# Interface swaps in a minibinder against flagellin N-methylase

The starting design is a 69-residue minibinder that lays its β-strands and a helix against flagellin N-methylase from Myxococcota, possibly one domain of that protein. All structures and binding outcomes here are computed predictions, not measurements.

Target: MLNFIAALFGPRVKLPRDRVTRIPRRARKQVKEHVDTMQRIVDELSGLPGLADMSKTKRLPRGFYDRVEDLQTAFDRYVEAVRGELGLADAAVPGTPAGKGGCYAAPFGVSGPETLAIYREVRTWKDFPQIAQRLGELGEQQFKDIQAGHTGKDPEKIRMTSKAAGRGRQTFAERGQACPFLDEAKGRCRVWEQRPISCRMHHIVGDSALADPRHERHADVEVVNIRLPVRPQVSLSQIDKRMELGLSPFLYASVLQLLQLGEGELLQEVGEAPRRMQQDGRVVQKANRNVKHAKKNQKKNKQQKKKRK

Starting design: MSTKKDSKKLSLSISKVGDGYVLTMRYYDFEKGKYVEEKTIIKEEQLDFAKEFQSQVKEEDEIFNGDDD

Predicted structure:
């Protein structure tokens, strides 16, 4: 895993006419209040007892998920404070019917706490085995695209900060594959409440259908990003390092990594009752296979007894 | 001689050293409970994004430490 400072400077997927906002002077006092609030929440999250031990204990500190929700709520209020001042009140956002096209470009820059919140929700879904399979397919495709961008490179080091890795991520994004958490028929995000900041920050200006990478006129799309302020972002990156989970900043890969690691209690807080709603697809498939073999052996034994008589 | 304000402030500087670049980042380290300064070497392909990040740090410094009267 890259150290968190190097990860902050990695190239990112760019949409056509993608730009980062500058805060207008008239909004600075209100923005300061929101940034202070986000920083206070990240400070609380970083200070939760036992956070540094979670990779060993497989337990999150009490209040962990509440702080993640608080941060995302505070970010939404920050966005509300500035989007009107930036002329974005009517812009479409990913995860709504109007902003559906934005859900065909994979999110990058997802934090560990955000990934945990998403996985905790989606593992309770009845179609989670199908979601897990789709995550695996997308993760493999993205890895191949990144690998192809590393021509003649040391295979032991795939540098997420390299220009070649950036080209690979861009190639993957341009394939226009639907996010596994999008309800394509309704154009709505199924994890709306757990959406990572990297989805919450996008504002699609003008004809929002152009946000879909498959659209003939995708190159004309304009996206304005209201990014997480740097100070909370640096703090959140330190939390990722402290948790030592080694999660990818790419949403699909990071959720897949949790699926591979997070059997049992990993996602629960200290004192939380075990959650037993669903199992991941690999565990379910293994259990079904074992039951099938047991039934086969039982039938064979009954046939042998009949012949003796 | 450094000022008191600079010692407790998120900052990023980029210095050309020979044929490479050194980033010096000052930030609050939660584990140590204090601001620390770390240096890291970056390559040419990272320079543009490092400058963009530096610009964001300066903008936010104006919001937090600028005149708020």

Binder Leu10, Met25 and Tyr27 reach from the strands to the target helix bearing Val230, Arg231, Val234 and Gln238. The binder helix runs from target Thr161, past Phe9 and Val230, to Lys32 and Val35. Each variant is built on and compared with the reference, the best design so far.

## The binder helix and second strand

F53M/E59L/E62D is strongly disfavored by the calculation. In the reference, binder helix residue Phe53 lies against target Leu8, Phe9 and Val230, while binder Glu59 and Glu62 engage target Arg22. The variant cannot be placed reliably, so a cost from lost aromatic packing or altered charge pairing is only an inference.

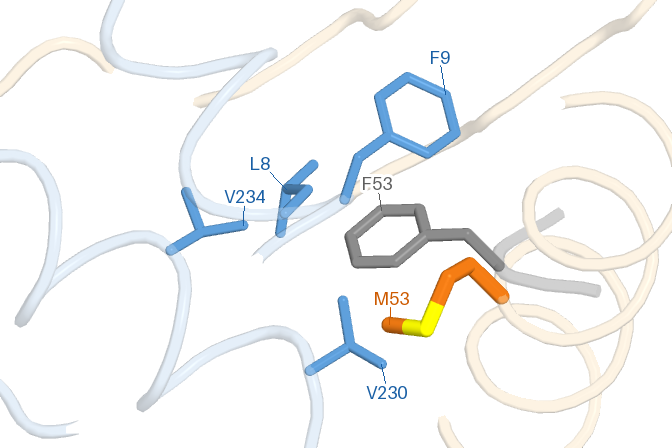
F53M beside target Leu8, Phe9 and Val230, with the old side chain gray, the new one orange and target residues blue. Each close-up shows one of several predicted models, with close polar atoms joined by dashes; only those that persist from model to model count as bonds in the text.

Y28L/E60V/F64Q also underperforms by a wide margin in silico. The swaps replace a strand tyrosine and two helix residues, Glu60 at target Pro229 and Val230, and Phe64 at target Lys32, Val35 and Arg231. No dependable arrangement emerges to show which loss matters.

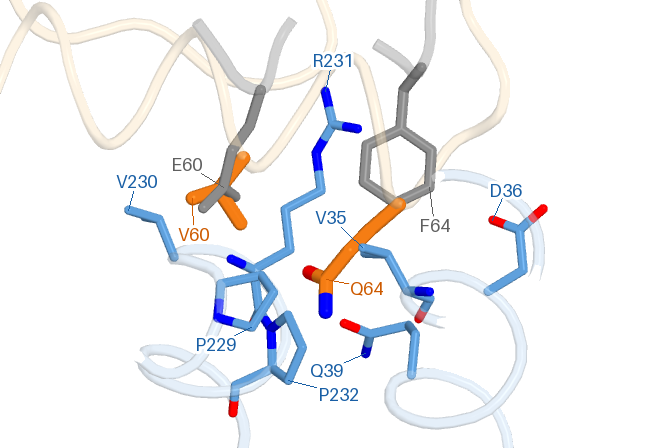
F64Q and E60V laid onto the reference pose, near target Val35, Pro229, Val230 and Arg231.

With F30Y/E31F/Q46N, predicted binding is reduced. In the binder loop, Tyr30 hydrogen-bonds to target Asp43 but gives up Ser46, Ser235 and Gln238, and Phe31 meets target Ala52 and Arg242. The shorter Asn46 in the binder helix loses the hydrogen bond to target Thr161. The losses apparently outweigh the gains.

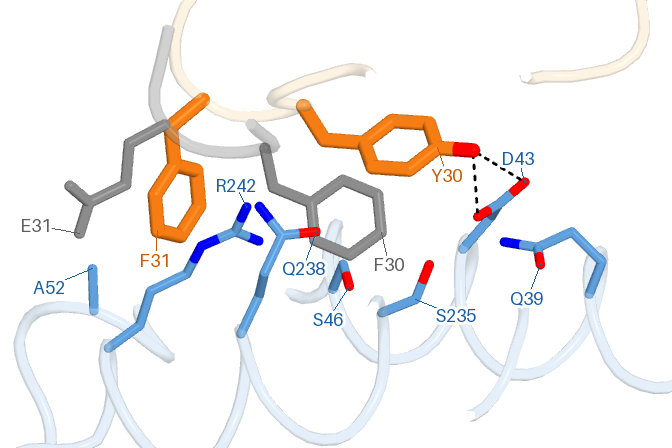
F30Y and E31F near target Asp43, Ala52, Gln238 and Arg242.

The calculation disfavors F49Y/V57W. Binder residue 49 leaves target Phe9, Gly10 and Arg12 for Thr161 and a hydrogen bond to Arg169, and the binder moves, although its Trp57 stays on target Val230. The added hydroxyl may draw the ring away from a useful nonpolar contact.

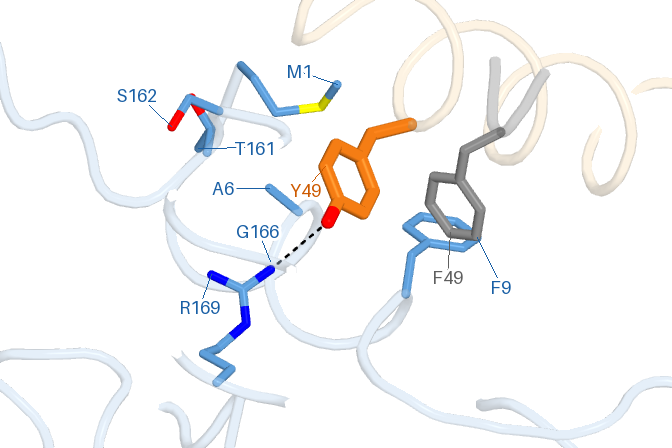
F49Y among target Phe9, Thr161 and Arg169.

M25I/F30Y underperforms in silico. Met25 on the binder strand reaches target Ile5 and Val234, whereas the shorter, branched isoleucine only grazes target Met1. Binder Tyr30 again trades broader packing for a hydrogen bond to target Asp43, so either swap could be responsible.

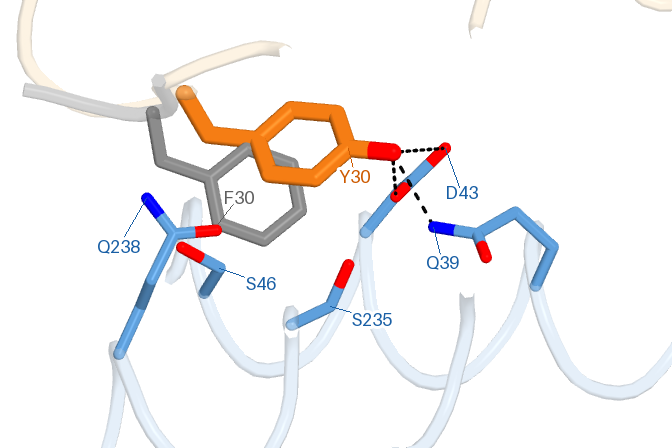
F30Y near target Asp43, Ser46 and Gln238.

Predicted binding is reduced for F53M/F64Y. Binder Met53 keeps target Phe9 but loses Leu8 and Val230, and binder Tyr64 loses target Lys32. Thinner packing along the helix is a plausible cause, despite new contact between binder Lys8 and target Arg231.

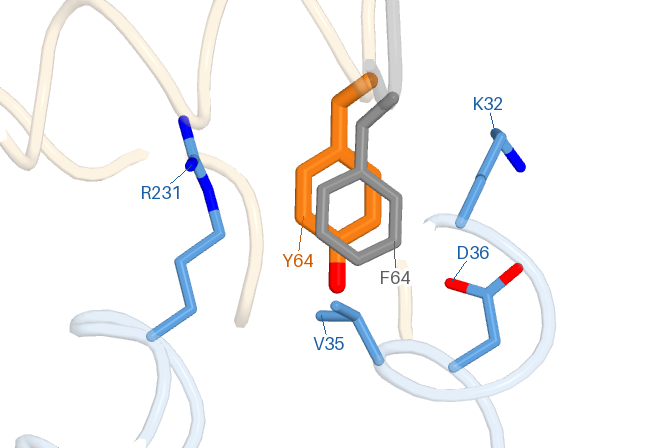
F64Y beside target Lys32, Val35 and Arg231.

## The loops and neighboring positions

F30A/E45D outperforms the reference in silico and is carried forward. Binder Ala30 retains only target Asp43, but its neighbor Glu31 gains a salt bridge to target Arg242. At the start of the binder helix, Asp45 keeps target Ser162 and adds a backbone hydrogen bond with Lys163. Smaller side chains may let both regions settle, though neither swap is tested alone.

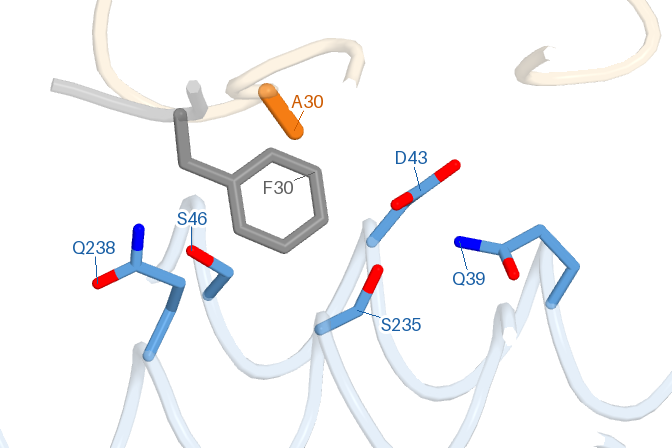
F30A near target Asp43, Ser46 and Gln238.

K8L improves predicted binding and joins the reference. Lys8 in the binder loop forms a salt bridge with target Asp43 and a backbone hydrogen bond to Arg231; leucine instead nestles against target Lys32, Val35 and Gln39. The valine and the aliphatic stems of its polar neighbors seem to offer a nonpolar patch worth more than the charge pair.

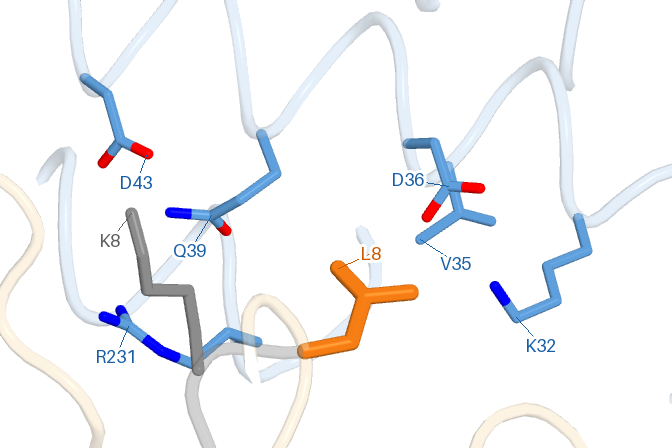
K8L with target Lys32, Val35, Gln39 and Asp43.

L10E/Y27R/D48A is heavily disfavored by the calculation. On the binder strands, Glu10 loses target Val230 and Arg27 loses target Arg231, while Ala48 in the helix forfeits a salt bridge to target Lys163. Binder Leu8 also leaves its patch. Charged groups probably fit poorly where the strands cover the target helix.

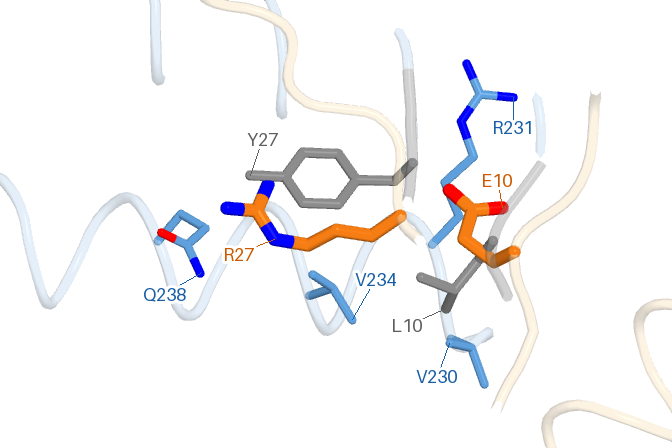
Y27R and L10E facing target Val230, Arg231, Val234 and Gln238.

V22L/Q46E/S55K is favored by the calculation and becomes the reference. Binder Glu46 preserves the glutamine's hydrogen bond to target Thr161, adds contact with Ser162, and takes over a salt bridge to target Arg159 from binder Asp45. Binder positions 22 and 55 make no lasting target contact, which makes Q46E the likeliest contributor without isolating it.

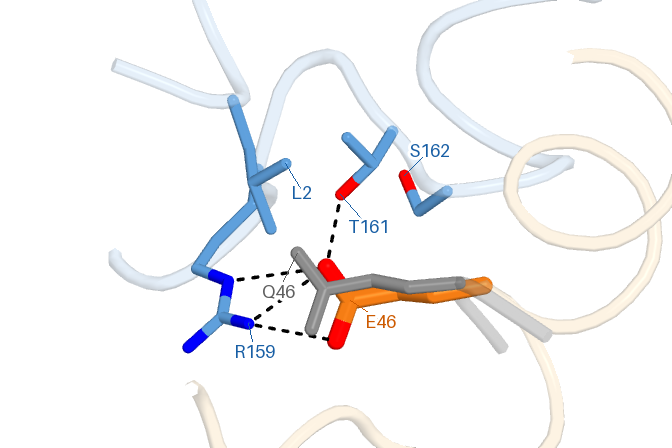
Q46E beside target Arg159, Thr161 and Ser162.

E31A leaves predicted binding essentially unchanged and is not retained. The binder loop loses its salt bridge to target Arg242, while binder Tyr27 picks up target Val234. That charge pair appears dispensable, or else the new packing offsets it.

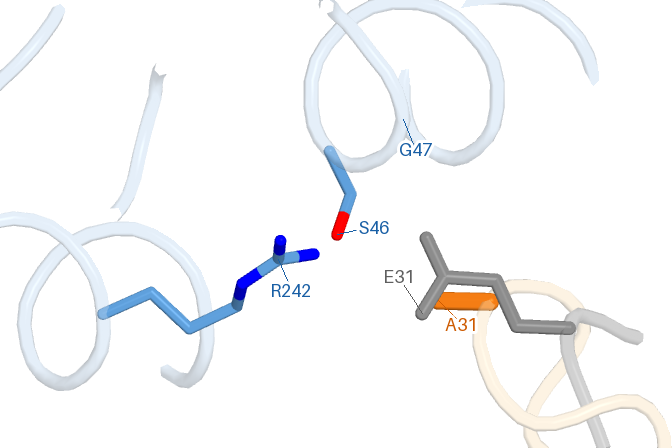
E31A near target Ser46 and Arg242.

## The faces around target Val230 and Phe9

Y27F/V57M underperforms in silico. Lacking the hydroxyl, binder residue 27 loses its hydrogen bond to target Gln238 and slides from Arg231 toward Met1 and Val234. Binder Met57 still touches target Val230, but binder Leu8 loses its patch, suggesting that the tyrosine helps align the strands and loop.

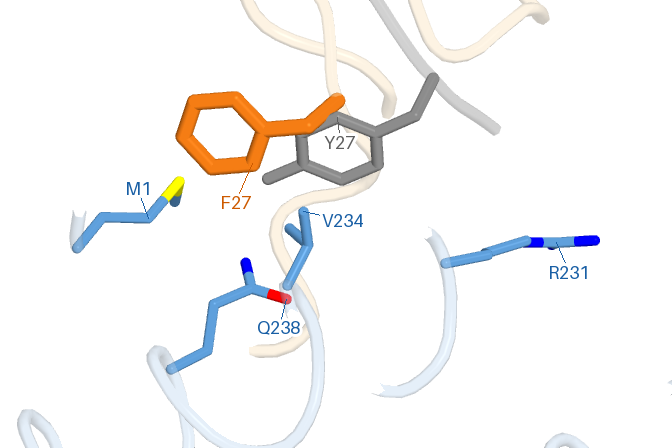
Y27F among target Met1, Arg231, Val234 and Gln238.

With L10P/Y27F, predicted binding is sharply reduced. Binder Pro10 still meets target Val230 and Arg231, yet the binder repositions, its Leu8 is dislodged, and the hydrogen bond to target Gln238 disappears. Proline lacks an amide hydrogen and may distort the first strand.

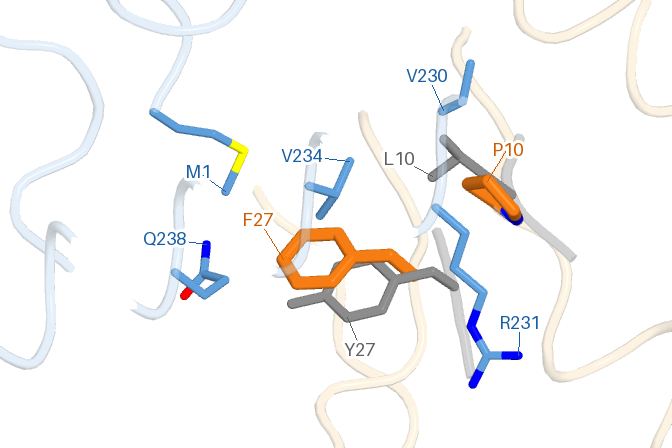
Y27F and L10P near target Val230, Arg231 and Gln238.

The calculation strongly disfavors L10R/F53Y. Binder Leu10 and Phe53 both cover target Val230 in the reference, and the ring also touches target Ile5 and Phe9. The variant has no trustworthy placement; a positive charge beside target Arg231 and a hydroxyl in a nonpolar cluster are both possible liabilities.

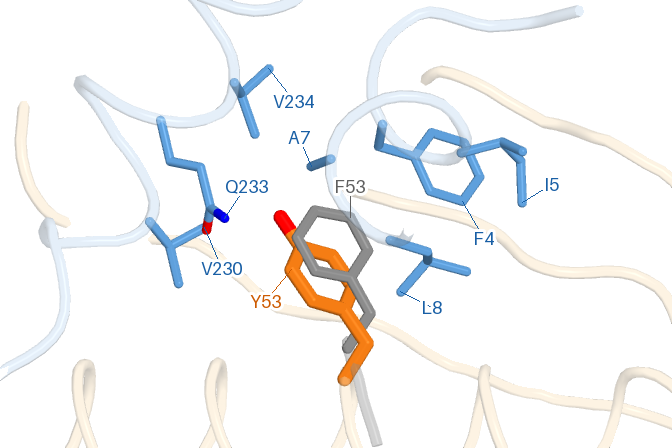
F53Y among target Ile5, Leu8, Val230 and Val234.

F49E/E52S/V57L underperforms severely in silico. Binder Phe49 spans target Ile5, Ala6, Phe9 and Thr161, whereas glutamate keeps only Phe9, which binder Ser52 no longer reaches. Binder Leu57 adds target Arg231, but the binder shifts and its Leu8 disengages. A carboxylate is probably a poor replacement for a ring on this hydrophobic surface.

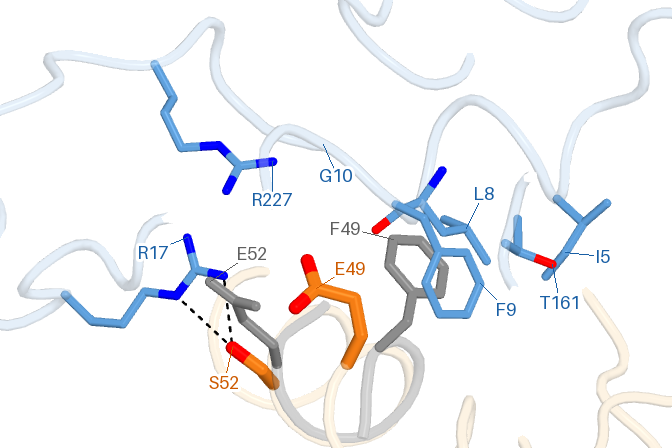
F49E and E52S near target Ile5, Phe9 and Thr161.

Y28M/D67E makes little difference to predicted binding, and the reference stands. Binder residue 28 hydrogen-bonds to target Arg231 through its backbone, which methionine preserves. In the binder tail, residue 67 loses only a glancing contact with target Arg25.

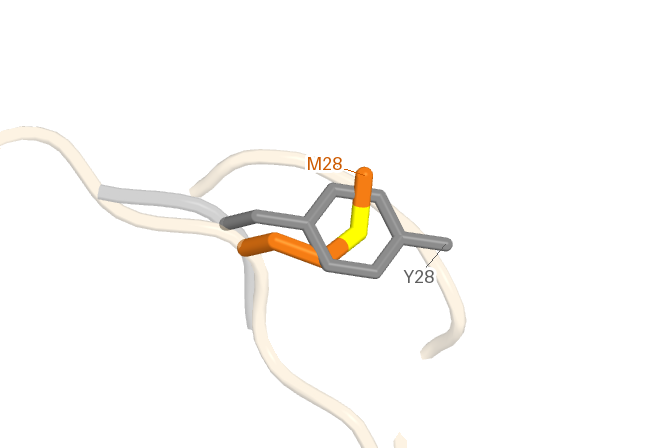
Y28M, with no target residue close enough to be drawn.

L10P/Y27F/I63M is strongly disfavored by the calculation. The binder reorients, its Pro10 losing hold of the target and its Phe27 missing the hydrogen bond to target Gln238. Binder Met63 moves from target Arg28 to Ile23, gaining a backbone hydrogen bond that apparently cannot offset the disturbed strands.

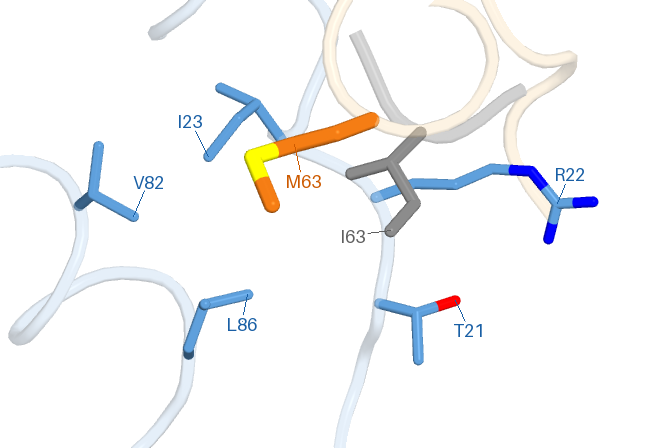
I63M near target Arg22 and Ile23, with the old binder laid onto the new pose.

## The whole interface

The best design combines K8L/V22L/F30A/E45D/Q46E/S55K. It far outperforms the starting design in silico, and its interface is predicted with confidence.

Final design: MSTKKDSLKLSLSISKVGDGYLLTMRYYDAEKGKYVEEKTIIKEDELDFAKEFQKQVKEEDEIFNGDDD

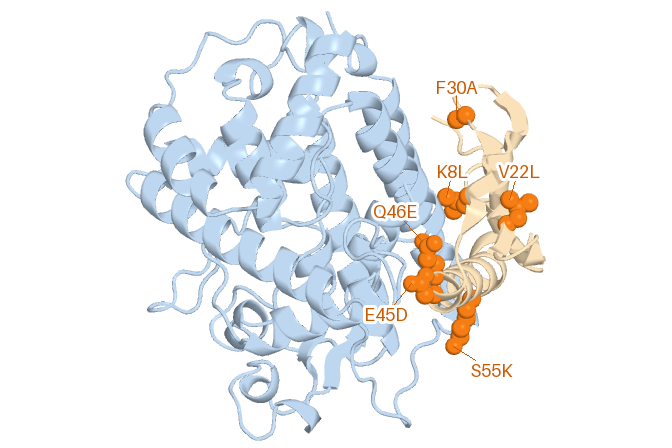
The final complex, with the target pale blue, the binder pale orange and side chains that differ from the start as orange spheres.

The predictions favor a nonpolar binder face: Leu8 and Phe64 at target Lys32 and Val35, Leu10 at target Val230 and Arg231, and Phe49 and Phe53 over target Ile5 and Phe9. Around it, they favor binder Tyr27 hydrogen-bonded to target Gln238, a small residue at binder position 30, and acidic residues at 45, 46 and 48 facing the target stretch from Arg159 to Lys163. Only the gain from leucine at position 8 is isolated by a single swap; the other preferences are inferred from combinations.

Binder positions 28, 31 and 67 tolerate some change. The calculation disfavors variants with charge or proline at 10, polar groups at 49 or 64, tyrosine at 30, or replacements for Tyr27 or Phe53, and new contacts elsewhere do not rescue those that displace binder Leu8.